Designing a nanobody against a bacterial lumazine-binding protein

The target is a lumazine-binding protein from bacteria, possibly just one domain of it, and the binder is a 125-residue nanobody, numbered sequentially along its chain.

Target sequence: MTNDTLDIQRIRQTVQLYFDGMYRSDVEKLKKAFHPSAALMGYFSGNLTRLPLEKWLEMVAARPSPAKNGEEYNMSLVSMDLTETVAVVKVRDYYLGLWFTDYLSLLKIEDTWRIVNKIFHHEPKVKAL

Starting nanobody: QVQLVESGGGSVQAGGSLRLSCAASGTISSFATLGWFRQAPGKEREGVAALYGLFDKTYYADSVKGRFTVSLDNAKNTVYLQMNSLKPEDTALYYCAASPLLDSLFRSNVEAYYWGQGTQVTVSA

Modelled complex:
């Protein structure tokens, strides 16, 4: 495999950890997917939201997963833009009754790729202020 | 099964205050959407105030913004609605409601809600 082919495969593996962690509320998979310093940012119900990873993981762990709620798995990678050690991926995921579009920023750290930032949008939306 | 039990309703004069409480049999912080609806006679049920713990955000209906505050006490497993500067238009049956799903518009348009039986709030002129 070329370096780009290996990097694409490894980014897909990190994104799969993210999807599986979201769908099953698997905090250990989410910790493997994210860099510890990562944060999530976006508008929820029209309000600007920023959550450090550690806080978000506590909230994920505190509730039944989409899988336990009987939610159908609907999570997919839409696009990827990769340059050397940096990447941005666009994903769509159905999570706890809402459709989200996430943009994930990733860095190559040793031989793995880690999500360092997530920004998100959800449907149904409230008009932005 | 999760049971939700409201308390704190009653009669007050306009300008007064009440605090509603909702105790849950299960861990209340685990719900993705948690809050209060109300229904006045002859009107549709409307969302009043909500907490979205996953996002650390709140919702308030325009008619109650600045007067009502929703909050969660994890140690007591209880969600509160502090109602200040009450108006006769606030007269309604108030329901505690919780869902494992995100109801971002807070209009009870998701199917998985647990409901309390309601507590009456009556505000006289």
């Amino acid at each position: 495999m070329t370096n780009d082919t290996l990097d694409i495969q490894r980014i897909r593996q990190t994104v799969q950890l993210y999807f599986d962690g979201m769908y099953r509320s698997d905090v250990e998979k989410l910790k493997k997917a994210f860099h510890p310093s990562a944060a999530l940012m976006g508008y929820f119900s029209g309000n600007l939201t920023r959550l450090p990873l550690e806080k978000w993981l506590e909230m994920v762990a505190a509730r039944p997963s989409p899988a336990k709620n009987g939610e159908e798995y609907n999570m997919s990678l839409v696009s990827m833009d990769l340059t050397e050690t940096v990447a941005v991926v666009k994903v769509r995921d159905y999570y706890l009754g809402l459709w989200f579009t996430d943009y994930l920023s990733l860095l190559k750290i040793e031989d793995t790729w880690r999500i360092v930032n997530k920004i998100f949008h959800h449907e149904p939306k409230v008009k932005a202020l | 099964q999760v049971q939700l039990v409201e308390s704190g309703g009653g009669s007050v004069q306009a300008g007064g205050s009440l605090r509603l409480s909702c105790a849950a049999s299960g861990t209340i912080s685990s719900f993705a959407t948690l809050g209060w609806f109300r229904q006045a006679p002859g009107k549709e049920r409307e969302g009043v105030a909500a907490l979205y713990g996953l996002f650390d955000k709140t919702y308030y209906a325009d008619s109650v913004k600045g007067r009502f505050t929703v909050s969660l006490d994890n140690a007591k497993n209880t969600v509160y609605l502090q109602m200040n500067s009450l108006k006769p238009e606030d007269t309604a049956l108030y329901y505690c409601a919780a869902s494992p799903l995100l109801d971002s518009l807070f209009r009870s348009n998701v199917e998985a809600y647990y409901w309390g039986q309601g507590t009456q709030v009556t505000v006289s002129a």

The site on the target combines strand residues such as Phe44, Asn47, Thr49, Leu98 and Phe100, a helical stretch around Met59, and loop residues including Arg63, Leu96 and Pro124. The nanobody meets it with CDR2, CDR3 and an edge of CDR1. Every structure and outcome here is a prediction, and none has been tested by experiment. Each round is compared with the parent sequence, the best design up to that point.

Does L102F/L105F strengthen the nanobody's hold on the target? No, predicted binding gets much weaker. In CDR3, Leu102 lies against the target's Phe44, Leu96, Leu98 and Phe100, while Leu105 rests on its Pro124 and Val126. With both enlarged, no reliable pose emerges, so the rings may be too bulky, though we cannot tell which matters.

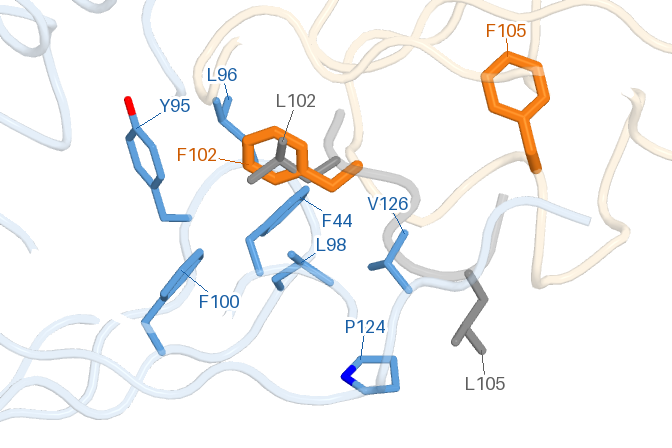
L102F/L105F beside target Phe44, Leu96, Phe100 and Val126, with old side chains gray, new ones orange and target residues blue. Dashes in these pictures mark polar contacts in a single prediction; the description keeps to bonds found in a majority of the models.

Should we prioritize K57Y/T58I when choosing binders to make? Yes, predicted binding rises. In CDR2, Lys57 touches the target's Asn47 and Thr49 and hydrogen-bonds to its Leu48 backbone. Tyr57 keeps Asn47 and trades the rest for the target's Phe44, plausibly a favorable aromatic pairing. Thr58 only grazes the target and Ile58 makes no lasting contact, so its contribution is unclear. Both mutations enter the parent sequence.

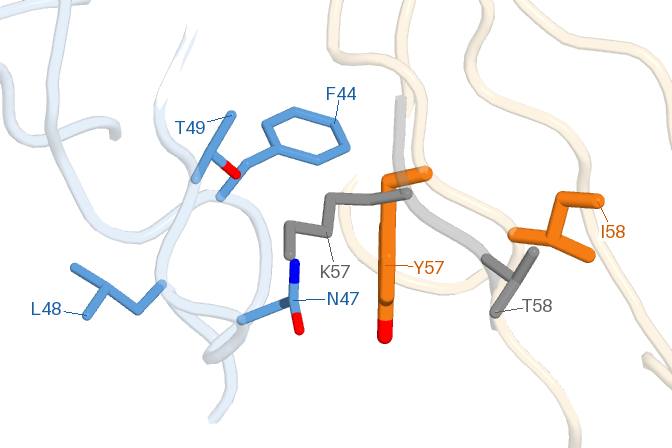
K57Y/T58I near target Phe44, Asn47, Leu48 and Thr49.

Would S30T/L102F bind any differently from the parent sequence? Yes, much more weakly, by prediction. In CDR1, Ser30 touches the target's Arg63 and Pro64, but Thr30 keeps only Pro64. The binder's Phe102 retains the leucine's partners and adds target Tyr95, while Ser104 loses its hydrogen bond to the target's Pro124 backbone. The larger ring may nudge CDR3 out of place.

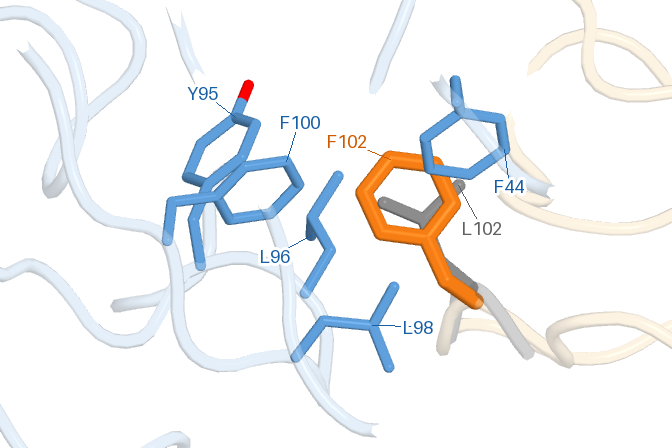
L102F among target Phe44, Tyr95, Leu96, Leu98 and Phe100.

Does Y57L/S104Y tighten the grip? No, modelled binding falls sharply. The binder's Leu57 keeps the tyrosine's partners, target Phe44 and Asn47. In CDR3, Tyr104 gives up the serine's bond to target Pro124, spreads across the target's Phe44, Ser45, Leu98, His122, Pro124 and Lys125, and bonds through its backbone to that Ser45. These richer contacts do not explain the drop.

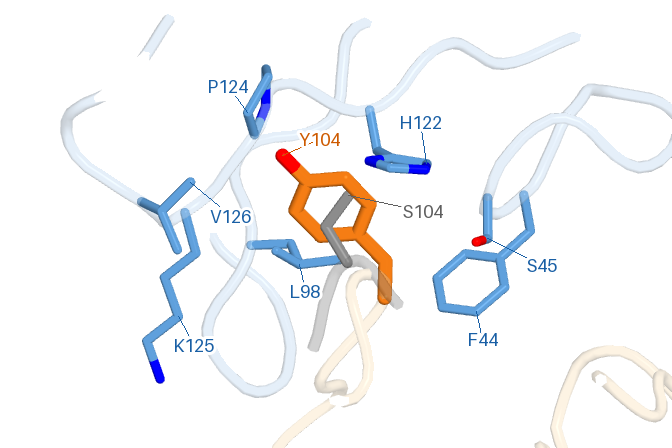
S104Y near target Phe44, Ser45, Leu98, His122 and Pro124.

Should Y57Q/L105V move up our list? No, predicted binding falls. The binder's Gln57 hydrogen-bonds to the target's Thr49 and Leu48 backbone but leaves its Phe44 and Asn47. The shorter Val105 loses target Val126 and merely brushes Pro124. The new polar bonds may not repay the lost hydrophobic contact.

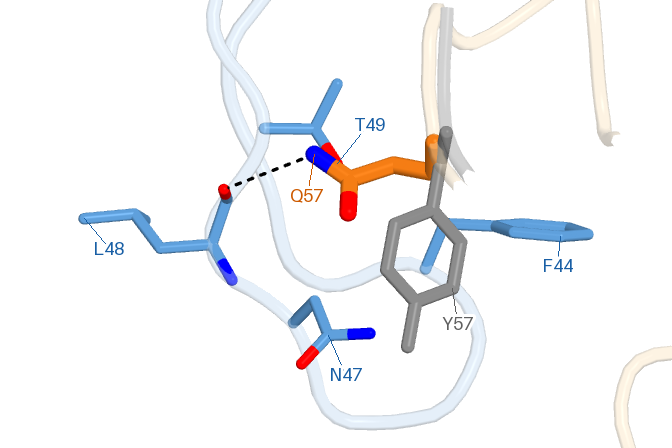
Y57Q near target Phe44, Asn47, Leu48 and Thr49.

Would F55L/L105P make a difference? Yes, binding is expected to be far weaker, and the complex has no dependable pose. The binder's Phe55 in CDR2 sits against the target's Phe44, Thr49, Phe100 and Phe120, an aromatic cluster that leucine probably fills less well. Proline at 105 could also bend CDR3 away from target Val126.

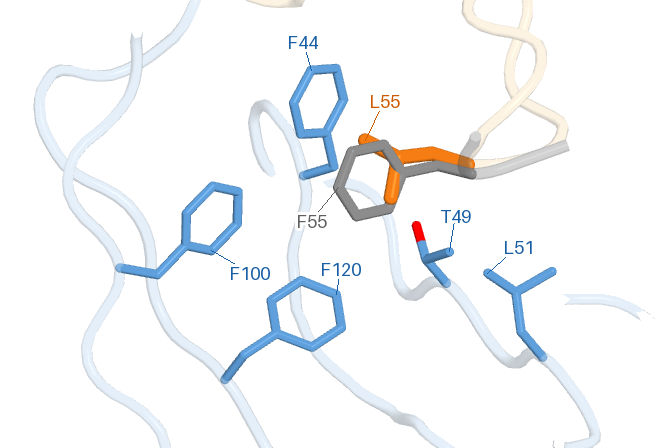
F55L near target Phe44, Thr49, Phe100 and Phe120.

Does L54I/D103S strengthen binding? No, it is predicted to weaken greatly. Leu54 in CDR2 reaches the target's Met59, Val60, Arg63 and Tyr95, whereas Ile54, branching closer to the backbone, keeps only the last two. In CDR3, Ser103 finds the target's Gly97 and Leu98, where aspartate had no steady partner. But the pose shifts and the binder's Leu102 leaves target Phe44 and Phe100, which probably costs more than is gained.

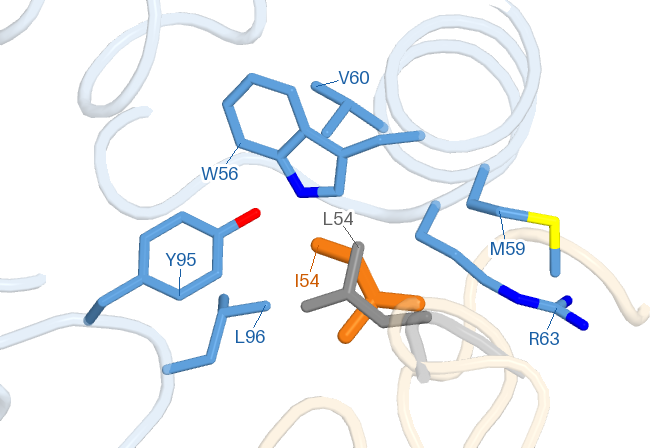
L54I near target Met59, Val60, Arg63 and Tyr95.

Should we give priority to D103R/S108G? No, computed binding drops steeply, with no trustworthy pose. Neither Asp103 nor Ser108 in CDR3 touches the target consistently, so lost contacts offer no explanation. Reversing a charge and adding a flexible glycine may disturb the loop's own shape.

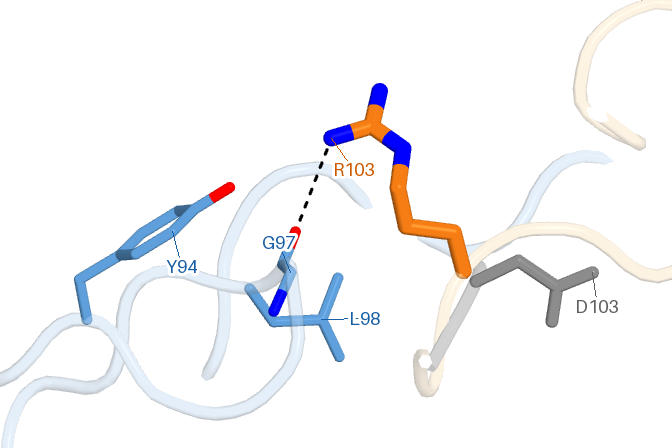
D103R near target Tyr94, Gly97 and Leu98.

Would G53A/L105R change how well the nanobody binds? Yes, it is predicted to bind more weakly. In CDR2, Gly53 only skims the target's Met59 and Arg63, and Ala53 settles against that Arg63. However, Arg105 scarcely reaches target Val126, where leucine sits firmly, and the binder's Asp56 loses target Lys55. A charged side chain is probably a poor partner for valine.

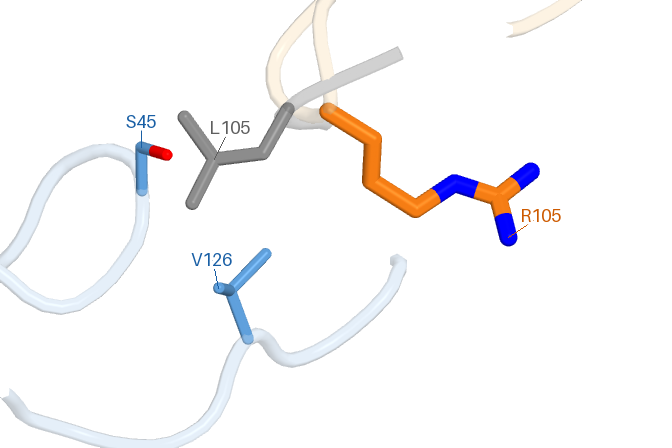
L105R near target Ser45 and Val126.

Does Y52L/S104R improve the hold? No, predicted binding is much weaker, and no convincing pose forms. The mutations remove the CDR2 Tyr52 ring from target Phe44 and replace the small Ser104, bonded to the target's Pro124 backbone, with a long cation. Either lost aromatic packing or crowding could be responsible.

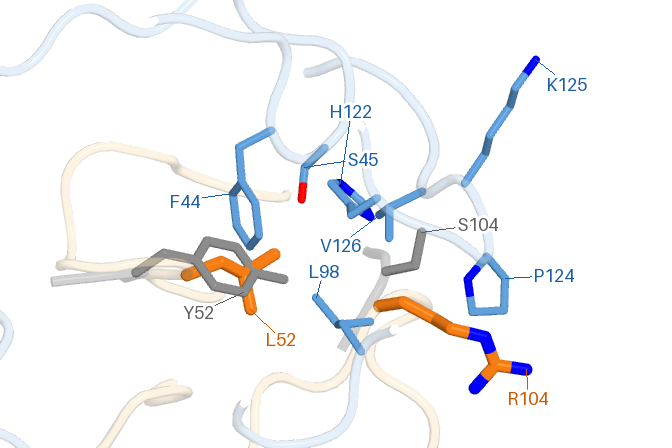
Y52L/S104R near target Phe44, Ser45, His122 and Pro124.

Should F55V/L102V be a priority? No, expected binding falls a long way, and the pose is uncertain. The binder's Phe55 and Leu102 both lean on the target's Phe44 and Phe100. Valine is hydrophobic too, but probably too short to fill these spaces.

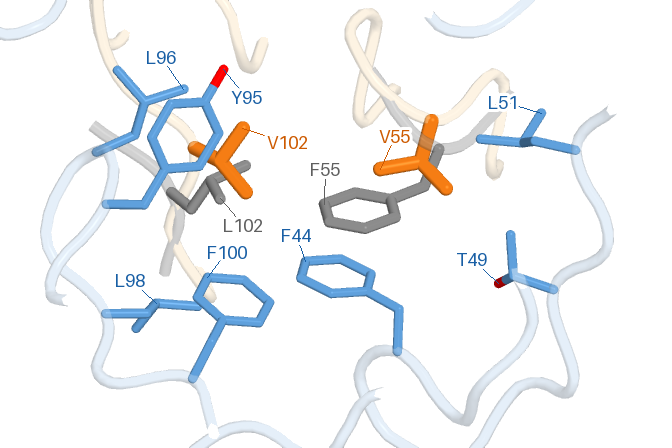
F55V/L102V, laid onto the earlier design's pose, near target Phe44, Thr49, Leu98 and Phe100.

Would S29G/S30T bind differently from the parent sequence? Yes, far more weakly in the prediction, which yields no clear pose. In CDR1, Ser29 hardly meets the target's Ala62 and Arg63, while Ser30 rests on its Arg63 and Pro64. Such modest contacts do not readily explain so large a loss, though a change in loop shape might.

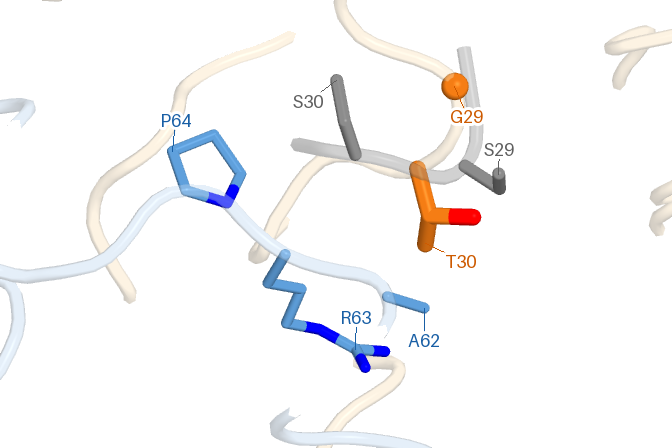
S29G/S30T near target Ala62, Arg63 and Pro64.

Does Y57S/S104P strengthen the hold? Yes, it strengthens predicted binding. The binder's Ser57 stays against target Phe44 and adds hydrogen bonds to that residue's backbone and to target Asn47. Pro104 gives up the bond to target Pro124, nestles against the target's Phe44, Ser45, Leu98 and His122, and bonds through its backbone to that Ser45. The backbones of the binder's Phe55 and Ile58 now bond to target Thr49 and Asn47, respectively. Serine may let CDR2 sit closer, while proline may stiffen CDR3 without tyrosine's bulk, but their effects cannot be separated. Both join the parent sequence.

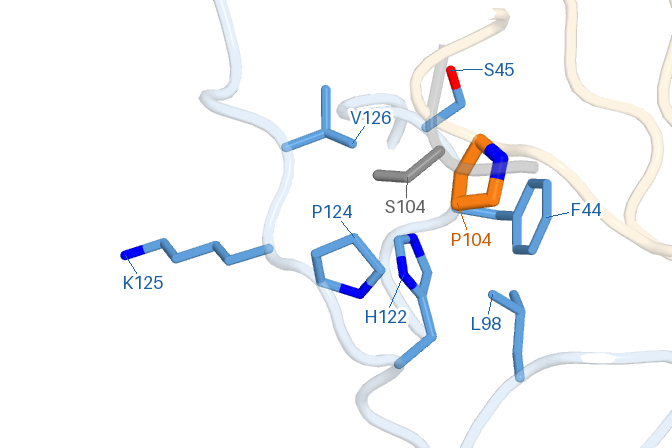
S104P near target Phe44, Ser45, Leu98 and His122.

Should we now prioritize S30D/L102F? No, modelled binding falls. The binder's Asp30 might seem a natural partner for target Arg63, yet it loses the serine's contact there and touches target Pro64 instead. Phe102 again reaches target Tyr95, this time losing target Phe100. Either exchange could account for the decline.

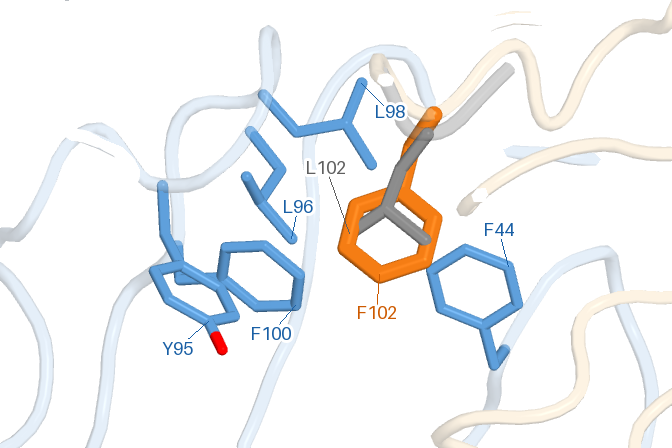
L102F near target Phe44, Tyr95, Leu96, Leu98 and Phe100.

Would F55D/D56G alter binding? Yes, it is predicted to be much weaker, with no settled pose. The binder's Phe55 gives way to a charge facing the target's Phe44, Phe100 and Phe120, and Gly56 cannot form Asp56's salt bridge to target Lys55. Both changes plausibly hurt.

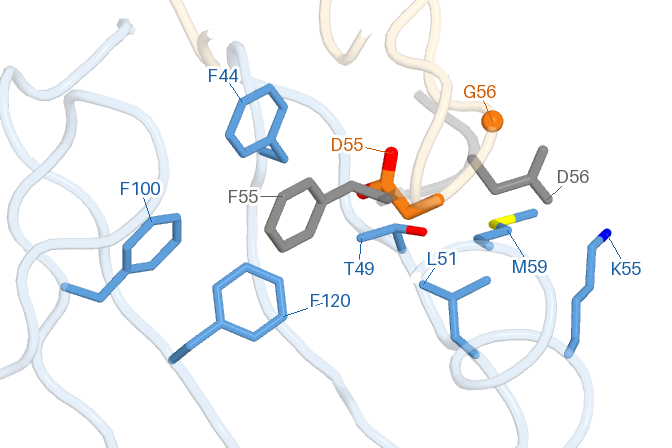
F55D/D56G, laid onto the earlier design's pose, near target Phe44, Lys55, Phe100 and Phe120.

Does S29T/Y52F strengthen binding? No, predicted binding stays roughly where it was. The binder's Thr29, like the serine, only grazes the target around Arg63, and Phe52 keeps the tyrosine's contacts with target Phe44 and Ser45. The hydroxyl at 52 therefore seems dispensable. The parent sequence is unchanged.

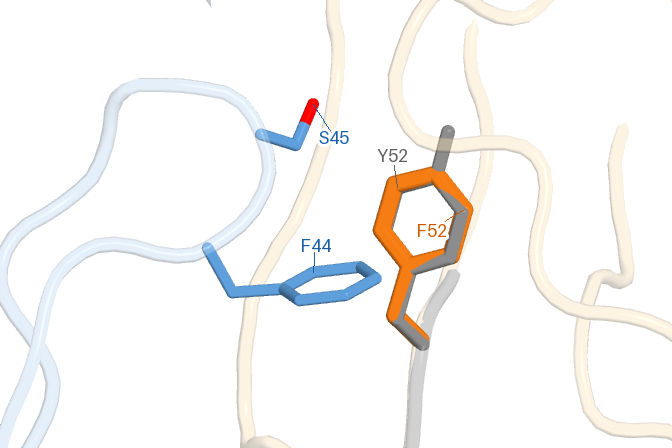
Y52F near target Phe44 and Ser45.

Should Y52I/F55Y go ahead of the parent sequence? No, computed binding drops heavily. The binder's Ile52 keeps target Phe44 but loses Ser45. Tyr55 leaves the target's phenylalanine cluster and just brushes its Met59, while the binder's Ser57 loses its hydrogen bonds and Leu54 loses target Tyr95. The added hydroxyl may be hard to bury, although the change at 52 could also unseat CDR2.

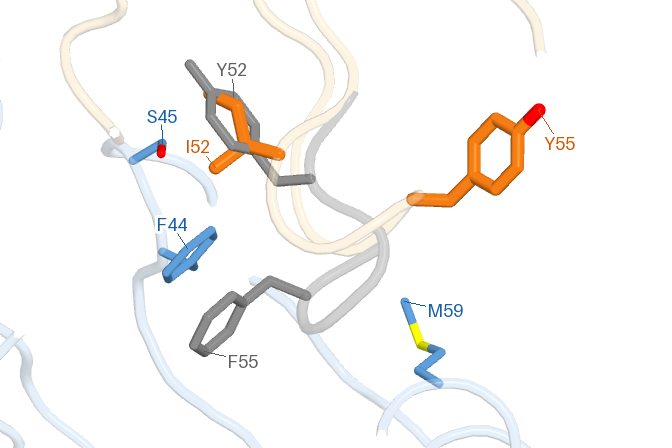
Y52I/F55Y, with the old binder laid onto the new pose, near target Phe44, Ser45 and Met59.

Would L102T/L105V bind any differently? Yes, far more weakly by prediction, and without a credible pose. The binder's Thr102 is shorter and more polar than the leucine lying among target Phe44, Leu96, Leu98 and Phe100, and Val105 has less reach toward target Pro124 and Val126. Both probably leave hydrophobic surface poorly covered.

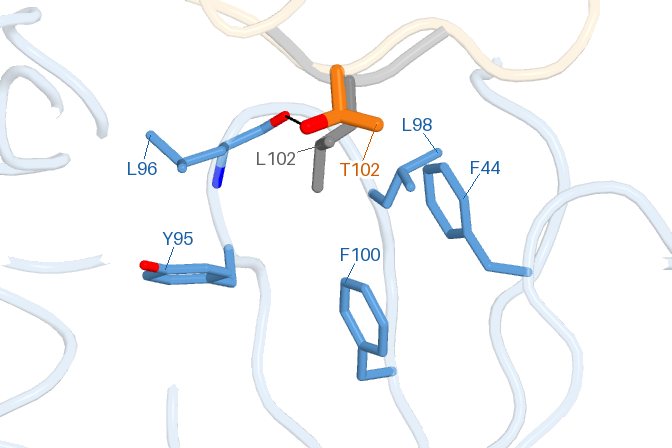
L102T near target Phe44, Leu96, Leu98 and Phe100.

The best design overall comes from the Y57S/S104P round and differs from the start by K57S/T58I/S104P. It is predicted to bind far better than the starting nanobody, with moderate confidence in the modelled interface.

Final nanobody: QVQLVESGGGSVQAGGSLRLSCAASGTISSFATLGWFRQAPGKEREGVAALYGLFDSIYYADSVKGRFTVSLDNAKNTVYLQMNSLKPEDTALYYCAASPLLDPLFRSNVEAYYWGQGTQVTVSA

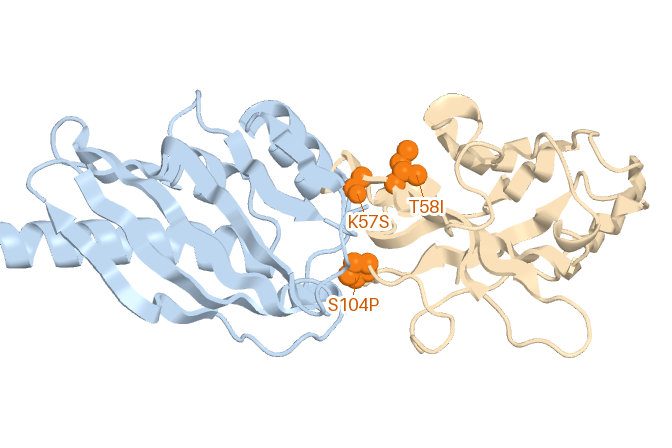
The whole final complex, with the target pale blue, the binder pale orange and side chains that differ from the start as orange spheres.

So what does this target want? The predictions favor a closely fitted hydrophobic core around its Phe44 and Phe100. On the binder, that means phenylalanine at 55, leucine at 102, which also makes a backbone hydrogen bond with target Leu96, and an aromatic ring at 52, either tyrosine or phenylalanine. Leucines at 54 and 105 extend the packing to the target's Met59 and Val60 on one side and its Pro124 and Val126 on the other. Around this core, the favored binder has Ser57 hydrogen-bonding to target Phe44 and Asn47, a compact Pro104 against target Ser45 and His122, Asp56 paired with target Lys55, and Ser30 beside target Arg63.

The predictions argue against shrinking or adding polarity to binder positions 55 and 102, enlarging 102, placing long side chains at 104, replacing the leucines at 54 and 105, or introducing glycines into the loops. Because mutations always came in pairs, these preferences are inferences, strongest where a pattern recurs, as at 55, 102 and 105.